# An antibody Fv against a KTSC domain-containing protein

Target, a KTSC domain-containing protein from *Haladaptatus pallidirubidus*: MPNQQPISALESTPDEIRVNLGEWVRVQSSNIHRVSYSKFDQVLAIEFHGGREYWYRGVPESIWEGLLAASSKGGYHHQNIKWDFPYVQVRGP

Starting Fv, numbered sequentially along each chain: VH: EVQLVESGGGLVQPGGSLRLSCAASGYTITDHPINWVRQAPGKGLEWVGWIRPRSGLTTYAADFKRRFTFSLDTSKSTAYLQMNSLRAEDTAVYYCAKVAVVDEYQVEIFDVWGQGTLVTVSS VL: DIQMTQSPSSLSASVGDRVTITCSASQDVYKFLNWYQQKPGKAPKVLIYFANRLQSGVPSRFSGSGSGTDFTLTISSLQPEDFATYYCQQEWISFYTFGQGTKVEIK

The two are predicted to dock like this:
Amino acid sequence: MPNQQPISALESTPDEIRVNLGEWVRVQSSNIHRVSYSKFDQVLAIEFHGGREYWYRGVPESIWEGLLAASSKGGYHHQNIKWDFPYVQVRGP
Amino acid sequence: EVQLVESGGGLVQPGGSLRLSCAASGYTITDHPINWVRQAPGKGLEWVGWIRPRSGLTTYAADFKRRFTFSLDTSKSTAYLQMNSLRAEDTAVYYCAKVAVVDEYQVEIFDVWGQGTLVTVSS
Amino acid sequence: DIQMTQSPSSLSASVGDRVTITCSASQDVYKFLNWYQQKPGKAPKVLIYFANRLQSGVPSRFSGSGSGTDFTLTISSLQPEDFATYYCQQEWISFYTFGQGTKVEIK
């Protein structure tokens, strides 16, 4: 499935946004499939099971580190990410 | 009508402490981040940091991490800025500002500002 | 940190003049660039967001343009109430960086 490769700017983003995400990390979660982060641009990418992918802007690195360390990735996302940061859907149905 | 009102400014000696308040009215304080921005006399705007009321997350510009602390009392609809180890270069008008997000592009603007409160650090 | 550099630092102009202020970012901020106006003794207020969108209630003589790293605020015909200091602000990352400001004064 070509959608699991690192994301190039134009296919994975709104027309003008070109973020170089770090290596994708597959996680154990009922909702979240894999996550990635750009420290330089402070963008957190979350791909959900089913292929929908969201980019959250202005996300501090401490949130990325907390997401990786959390026992519940979905719970952490709901508590600390979903309602606090602006986002765009870059892929999905 | 949405309003923010800062208070708690005044004269303080170097090394001292001061707590500023930002009282919010006309909206639910937990729905929007609060930013602190300062302006030294005759100088430009300098972002100090933000608090996100739902999660309690805070972020500070690097120069302030060790000396300034944000907090929130949702029952009083008030945000606080605790300033410690104050220096002469901290003399400024301190503003709090509310963030609004414009839906389609998820653009963040500081749409409501308080009038500011003056902090003067001198011997 | 993203540094924002405004030019000029100040200018003198007459009522009716066309005024142009520029803002340069140290890295790509796409269109996530806002413009604020501040009058003496007052808090700033937003004029333009997303590089070129006018905030509600802002007169049409104000316009913004640009994307990426280079942005412009234009006042097509300066009015007496427009003598103020203008700031650009990036909001691409959560370290909301302001330009140093441009003071527009009466000639």
């Amino acid at each position: 499935m070509p959608n699991q490769q690192p994301i190039s700017a134009l296919e994975s983003t709104p027309d003008e946004i070109r973020v170089n995400l770090g290596e994708w990390v597959r996680v154990q979660s009922s909702n979240i499939h894999r996550v990635s982060y750009s420290k330089f641009d402070q963008v957190l990418a979350i791909e959900f099971h089913g292929g929908r992918e969201y980019w959250y802007r202005g996300v501090p690195e401490s949130i990325w580190e907390g997401l990786l360390a959390a026992s519940s990735k979905g719970g952490y996302h709901h508590q600390n990410i979903k309602w606090d940061f602006p986002y765009v859907q870059v892929r999905g149905p | 009508e949405v309003q923010l009102v800062e208070s708690g400014g005044g004269l303080v000696q170097p090394g001292g402490s001061l707590r500023l308040s930002c009282a919010a009215s006309g909206y639910t304080i937990t729905d929007h981040p609060i930013n602190w921005v300062r302006q030294a006399p005759g100088k430009g705007l300098e972002w100090v940091g933000w608090i996100r009321p739902r999660s309690g997350l805070t972020t500070y510009a690097a120069d302030f991490k060790r000396r300034f602390t944000f907090s929130l009392d949702t029952s009083k609809s008030t945000a606080y800025l605790q300033m410690n180890s104050l220096r002469a270069e901290d003399t400024a008008v301190y503003y709090c500002a509310k963030v609004a997000v414009v839906d389609e592009y998820q653009v963040e603007i500081f749409d409501v500002w308080g009038q500011g409160t003056l902090v003067t650090v001198s011997s | 940190d993203i540094q924002m550099t405004q030019s000029p630092s100040s200018l003198s102009a007459s009522v009716g003049d066309r005024v142009t202020i520029t803002c340069s970012a140290s890295q790509d901020v796409y269109k996530f660039l806002n413009w604020y106006q501040q009058k003496p003794g007052k808090a700033p207020k937003v004029l333009i967001y997303f590089a070129n969108r006018l905030q509600s209630g802002v007169p049409s003589r104000f316009s913004g343009s640009g994307s990426g790293t280079d942005f412009t605020l234009t006042i097509s015909s300066l009015q007496p109430e427009d003598f103020a200091t203008y700031y650009c602000q990036q909001e691409w990352i959560s370290f909301y960086t302001f330009g140093q400001g441009t003071k527009v004064e009466i000639k």

Nothing here was measured; every structure and every effect on binding was a computed prediction.

## 1. Heavy-chain L57→M and light-chain E91→D

When these replacements were introduced, predicted binding was greatly weakened. Heavy-chain L57 had rested against target I63 and F85, while light-chain E91 had held target R57 through a salt bridge and a backbone hydrogen bond. The shorter aspartate may have struggled to reach the arginine, but the candidate could not be placed reliably, and either replacement could have been responsible.

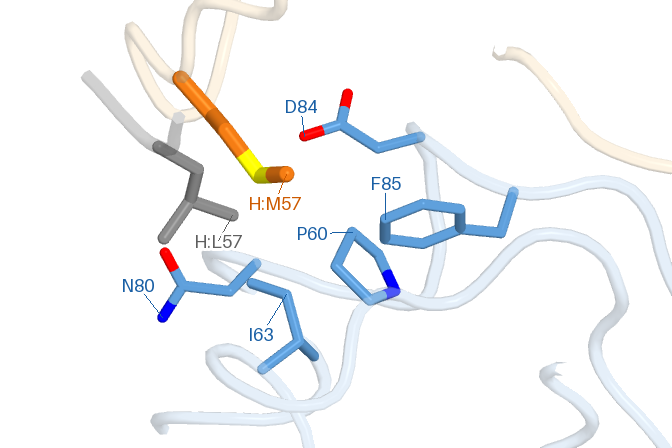
Heavy-chain L57→M near target P60, I63 and F85, with the old side chain gray, the new one orange and target residues blue. In every panel, a dashed line is a polar contact in that particular model; the text counts only contacts that most of the models share.

## 2. Heavy-chain S55→L and light-chain I93→E

Once these replacements were made, the modelled interaction was severely undermined, leaving no dependable pose. Heavy-chain S55 had hydrogen-bonded to target D84, which a leucine side chain cannot do. Light-chain I93 had lain against target D41 and Q42, where glutamate might have been repelled by the aspartate.

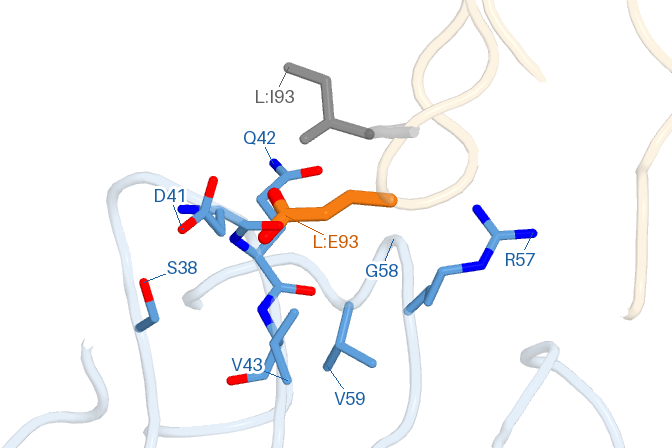
Light-chain I93→E, overlaid on the earlier pose beside target D41 and Q42.

## 3. Light-chain K31→Y and W92→I

The computed verdict on this pair was strongly destabilizing, with the binding geometry uncertain. Light-chain K31 had only grazed target E16, whereas W92 had spanned target I17, V19, D41, V43 and R57 and hydrogen-bonded to D41. Losing that broad ring seemed the likelier cause, though it was not tested alone here.

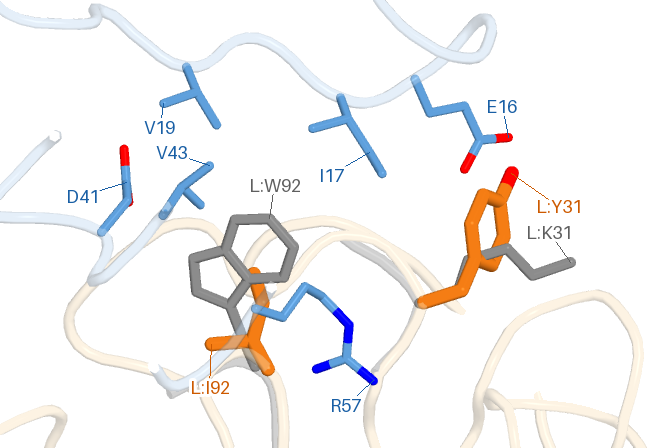
Light-chain K31→Y and W92→I, overlaid on the earlier pose with target E16, I17, V19, D41, V43 and R57.

## 4. Heavy-chain R52→G and light-chain S94→A

Owing to these replacements, the predicted complex weakened, and its arrangement was unresolved. Heavy-chain R52 had lain along target D84 and F85, hydrogen-bonding to the D84 backbone. Light-chain S94 had made hydrogen bonds with target Q42 and the G58 backbone. Both replacements removed polar groups, and their effects could not be separated.

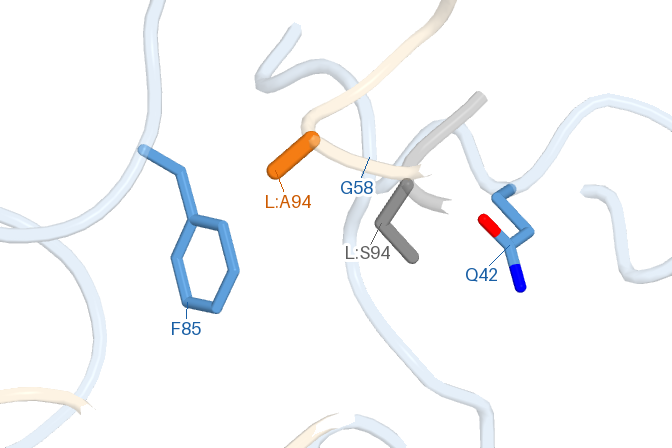
Light-chain S94→A, overlaid on the earlier pose near target Q42, G58 and F85.

## 5. Heavy-chain D103→G

When glycine was introduced at this CDR-H3 position, predicted binding improved. Neither residue touched the target consistently, and light-chain Q27 lost a hydrogen bond to target D41, so the contacts did not explain the gain. Greater loop freedom or the removal of a negative charge might have helped. This candidate became the parent sequence.

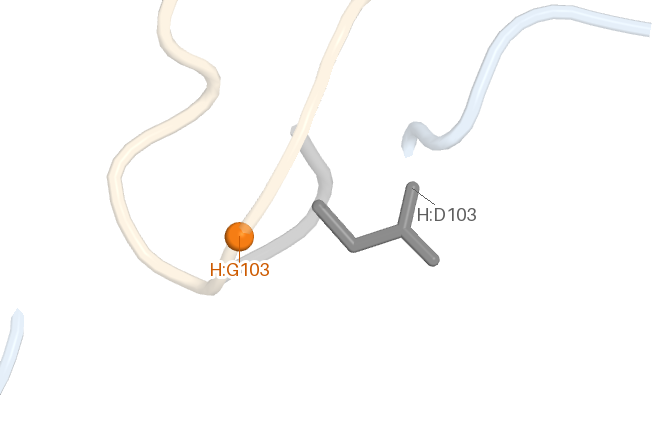
Heavy-chain D103→G, with the old binder overlaid on the new pose and no target residue near enough to draw.

## 6. Heavy-chain R54→H and E104→Y

Once both replacements were made, the modelled interaction was strengthened. Heavy-chain H54 kept the arginine's contact with target W83 and also met D84, forming a backbone hydrogen bond to it. Heavy-chain Y104 settled against target S8 and V88, where glutamate had merely brushed V88. Either ring may have supplied useful packing, and both were carried forward.

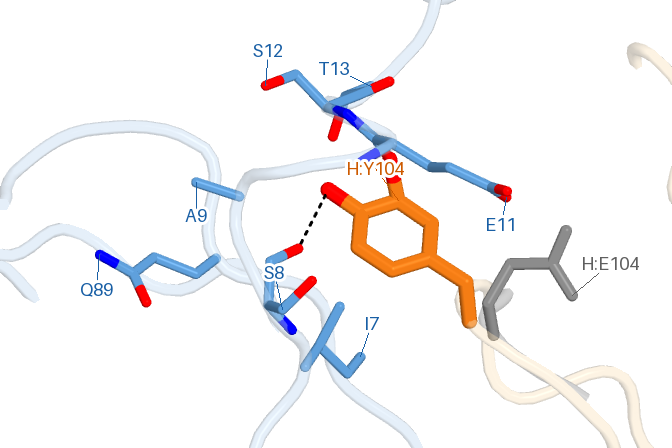
Heavy-chain E104→Y near target I7, S8, A9 and Q89.

## 7. Light-chain Y30→V and W92→Q

The prediction for this pair was sharply destabilizing, and no trustworthy pose emerged. Light-chain Y30 had contacted target E16 and I17 and hydrogen-bonded to the R18 backbone. Valine offered no polar group, while glutamine at light-chain 92 probably covered target V19 and V43 less well than tryptophan.

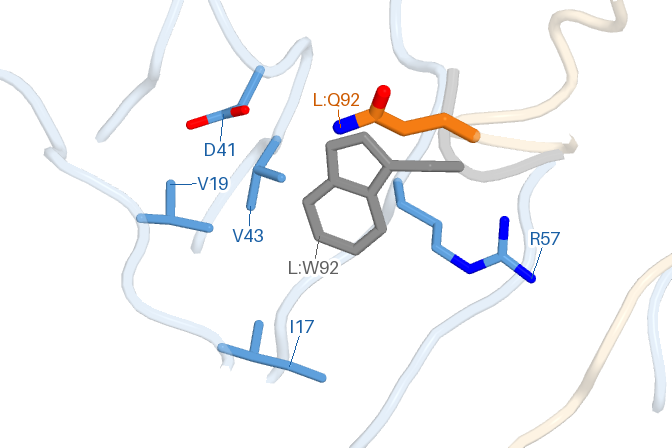
Light-chain W92→Q, overlaid on the earlier pose among target I17, V19, D41, V43 and R57.

## 8. Light-chain S94→Y

Owing to this replacement, the computed complex weakened. In the parent sequence, serine now touched only target G58; tyrosine also reached Q42 and P60, and light-chain F32 gained contact with target I17. The wider contact did not account for the loss, although a rigid, bulky ring may have fitted awkwardly.

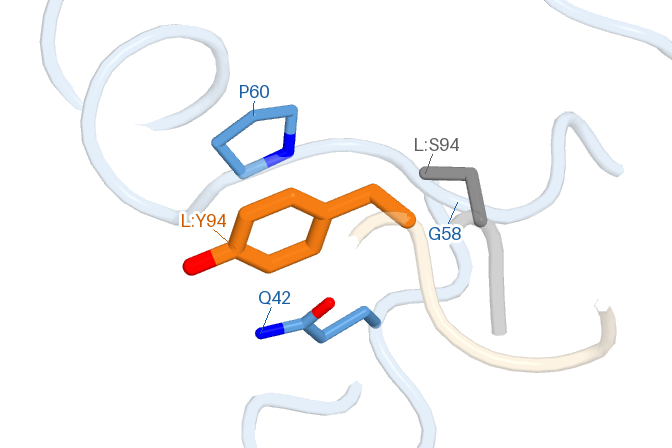
Light-chain S94→Y beside target Q42, G58 and P60.

## 9. Heavy-chain D31→E

When glutamate was introduced here in CDR-H1, predicted binding was essentially unchanged. Neither acid engaged the target steadily. Heavy-chain Y105 and light-chain F32 picked up contacts with target I17 without evident benefit, and the parent sequence was retained.

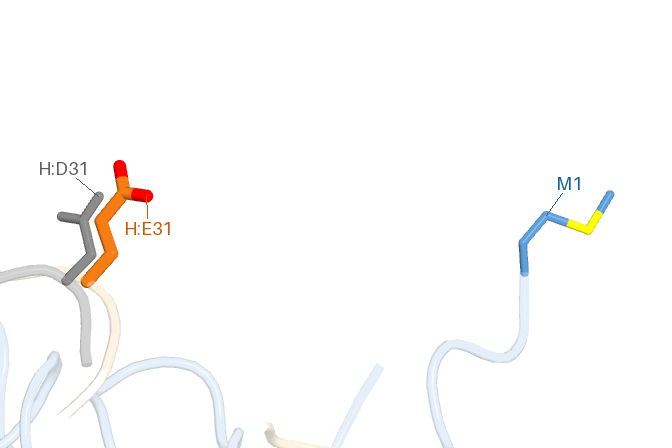
Heavy-chain D31→E near target M1.

## 10. Heavy-chain D31→F

Once phenylalanine was placed at the same position, the modelled interaction was preserved as in the parent sequence. The ring found no lasting partner either. Tolerance of such different side chains suggested that this position lay outside the working interface, and aspartate stayed.

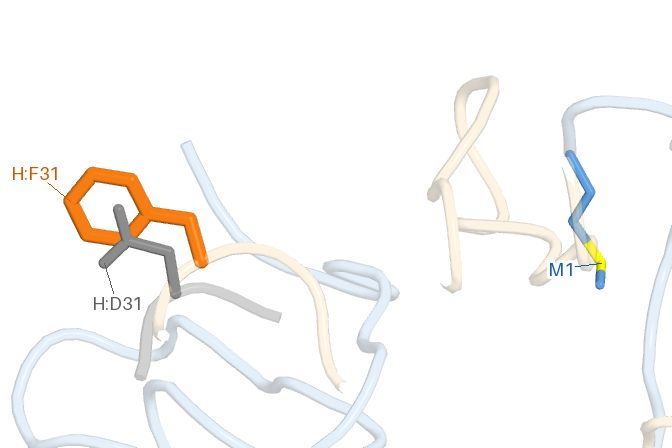
Heavy-chain D31→F near target M1.

## 11. Heavy-chain H54→F

This replacement was predicted to be neutral for binding. Phenylalanine kept the contact with target W83 and the backbone hydrogen bond to D84, while its packing shifted from D84 to Q79. Nearby, heavy-chain W50 and L57 gained contact with target F85, and S55 lost contact with target N80. Either flat ring apparently served, and histidine was kept.

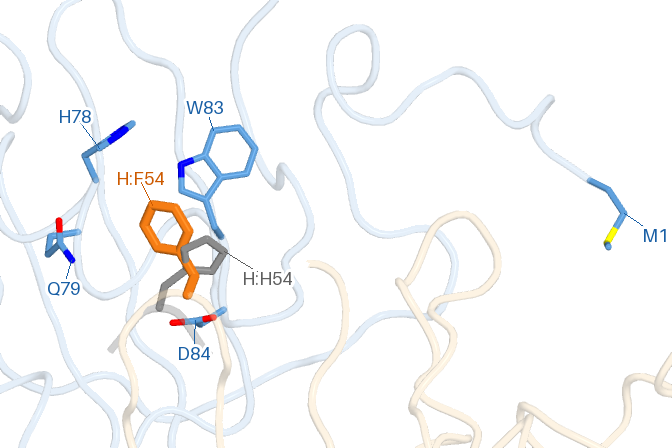
Heavy-chain H54→F beside target Q79, W83 and D84.

## 12. Heavy-chain R52→M

Owing to this replacement alone, the predicted complex weakened greatly. Methionine lay against target D84 and F85 just as arginine had, so packing did not explain the result. The positive charge beside acidic D84 may have mattered, an inference consistent with candidate 4, which also lacked it.

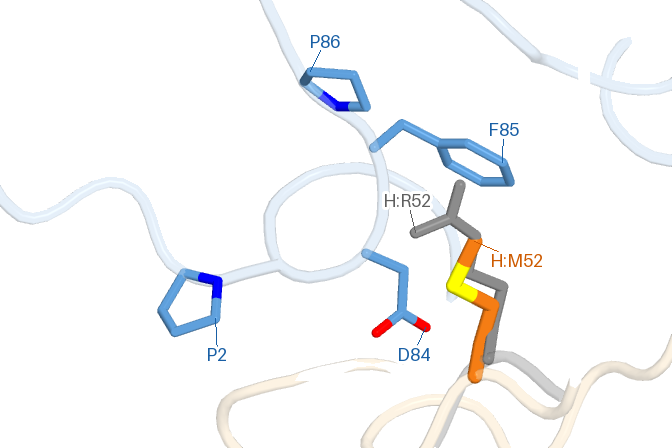
Heavy-chain R52→M beside target D84, F85 and P86.

## 13. Heavy-chain Q106→E and E108→I

When these replacements were introduced, computed binding stayed about the same. Heavy-chain E106 reproduced glutamine's packing with target P86 and Y87 and its hydrogen bonds to R57 and the Y87 backbone. Heavy-chain I108 met target P86 as glutamate had. A new salt bridge between light-chain R53 and target E11 brought no net advantage, and neither replacement was kept.

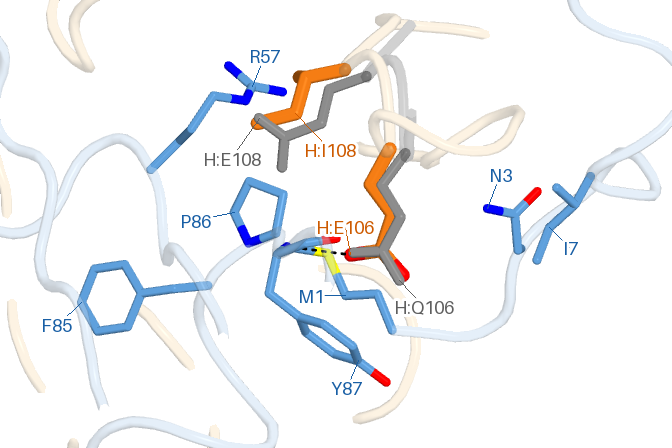
Heavy-chain Q106→E and E108→I near target R57, P86 and Y87.

## 14. Light-chain Y30→N and S94→Q

Once these replacements were made, the predicted interaction was strengthened. Light-chain N30 preserved the hydrogen bond to the target R18 backbone and shifted its packing from E16 and I17 to I17 and R18. Light-chain Q94 extended from target G58 to P60 and made a backbone hydrogen bond to Q42.

Light-chain D28 also gained a salt bridge with target R18, although W92 lost its hydrogen bond to target D41. Slender polar side chains seemed to suit these sites, but the credit could not be divided. Both entered the parent sequence.

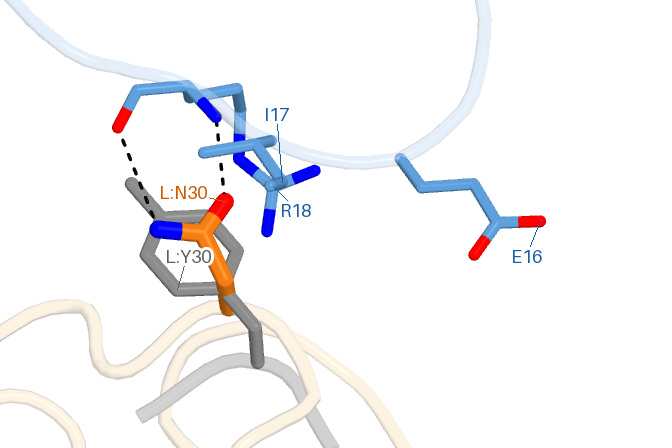
Light-chain Y30→N beside target E16, I17 and R18.

## 15. Heavy-chain S55→G and light-chain F32→P

The computed effect of this pair was heavily destabilizing, and the candidate had no well-defined placement. Heavy-chain S55 had touched target N80 and hydrogen-bonded to D84 through both backbone and side chain. Light-chain F32 had lain against target I17 and R57. Losing the hydroxyl, losing the ring or distorting CDR-L1 with proline could each have contributed.

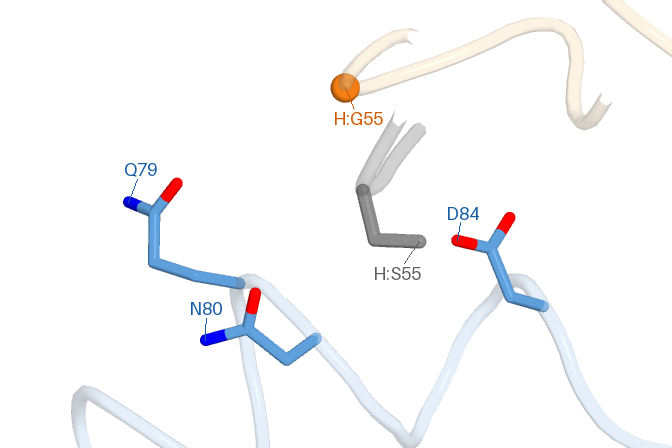
Heavy-chain S55→G, overlaid on the earlier pose near target Q79, N80 and D84.

## 16. Light-chain W92→Y

Owing to this single replacement, the modelled complex weakened drastically and no longer had a credible pose. Tryptophan had covered target I17, V19, D41, V43 and R57, by now without its hydrogen bond. Since even another aromatic residue could not substitute, the size and shape of the indole probably mattered, in keeping with candidates 3 and 7.

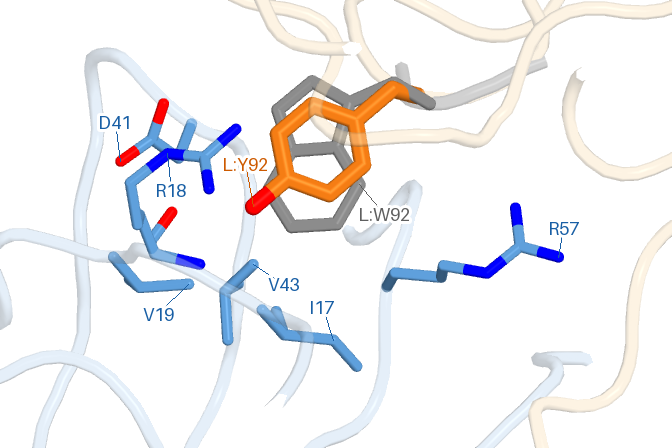
Light-chain W92→Y, overlaid on the earlier pose among target I17, V19, D41, V43 and R57.

## 17. Heavy-chain Y105→F and light-chain I93→V

When these replacements were introduced, predicted binding improved. Heavy-chain F105 retained tyrosine's contacts with target I17 and V88 and added T13 and P14, perhaps because a ring without a hydroxyl sat more easily on this largely nonpolar surface. Light-chain V93 touched target D41 as well as Q42, while Q94 lost contact with target P60. Neither replacement was tested alone, and both were adopted.

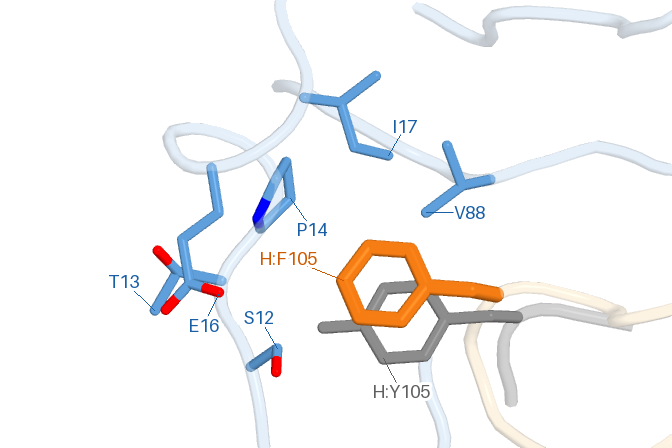
Heavy-chain Y105→F beside target T13, P14, I17 and V88.

## 18. Heavy-chain H54→R and V107→A

Once these replacements were made, the computed interaction was badly undermined. The restored arginine still met target W83 but lost histidine's packing and backbone hydrogen bond with D84, reversing the change seen in candidate 6. Heavy-chain residue 107 only skimmed target R57 before and after, although valine might have supported its own loop. Light-chain Q27 and Q94 also lost contact with target F40 and G58, respectively. The parent sequence was retained.

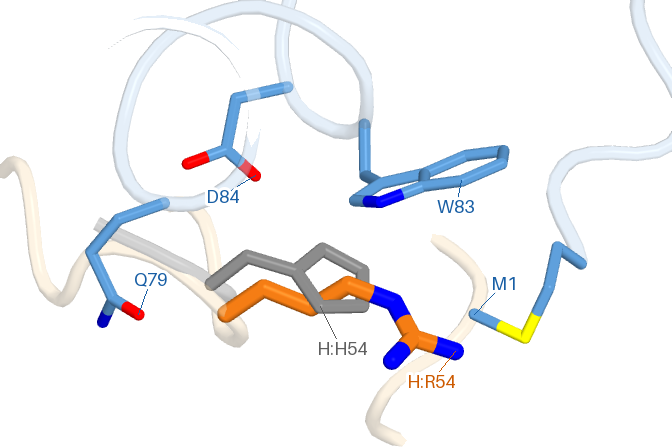
Heavy-chain H54→R near target Q79, W83 and D84.

## What the target wanted from a binder

Candidate 17 was the best design overall, with a confidently modelled interface and predicted binding far better than at the start. It carried heavy-chain R54→H, D103→G, E104→Y and Y105→F, with light-chain Y30→N, I93→V and S94→Q.

Its sequence: VH: EVQLVESGGGLVQPGGSLRLSCAASGYTITDHPINWVRQAPGKGLEWVGWIRPHSGLTTYAADFKRRFTFSLDTSKSTAYLQMNSLRAEDTAVYYCAKVAVVGYFQVEIFDVWGQGTLVTVSS VL: DIQMTQSPSSLSASVGDRVTITCSASQDVNKFLNWYQQKPGKAPKVLIYFANRLQSGVPSRFSGSGSGTDFTLTISSLQPEDFATYYCQQEWVQFYTFGQGTKVEIK

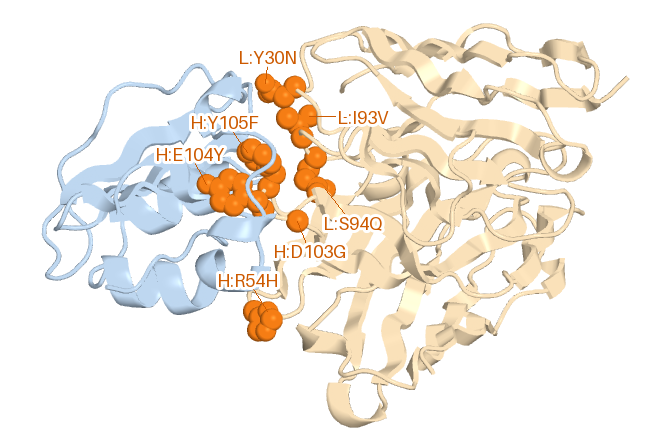
The final complex, with the target pale blue, the binder pale orange and side chains that differ from the start as orange spheres.

On the light chain, the predictions most clearly favored W92 across the target patch of I17, V19, D41, V43 and R57, with F32 and an acidic E91 also engaging R57. With less certainty, since they changed in pairs, they favored polar N30 beside D28 at target R18, compact V93 at target D41 and Q42, and flexible Q94 at target Q42 and G58.

On the heavy chain, they favored surrounding target D84 with a positive R52, a flat ring at 54 and a small hydrogen-bonding S55, with L57 against target P60 and F85. In CDR-H3, the preferred design had glycine at 103, aromatic rings at 104 and 105 around target V88, and a polar residue at 106 bonding to the target Y87 backbone.

The predictions argued against replacing light-chain W92 or heavy-chain R52, against tyrosine at light-chain 94 and, more tentatively, against losing the heavy-chain S55 hydroxyl or restoring heavy-chain R54. Changes at heavy-chain 31 offered nothing, and added contacts alone did not guarantee better predicted binding.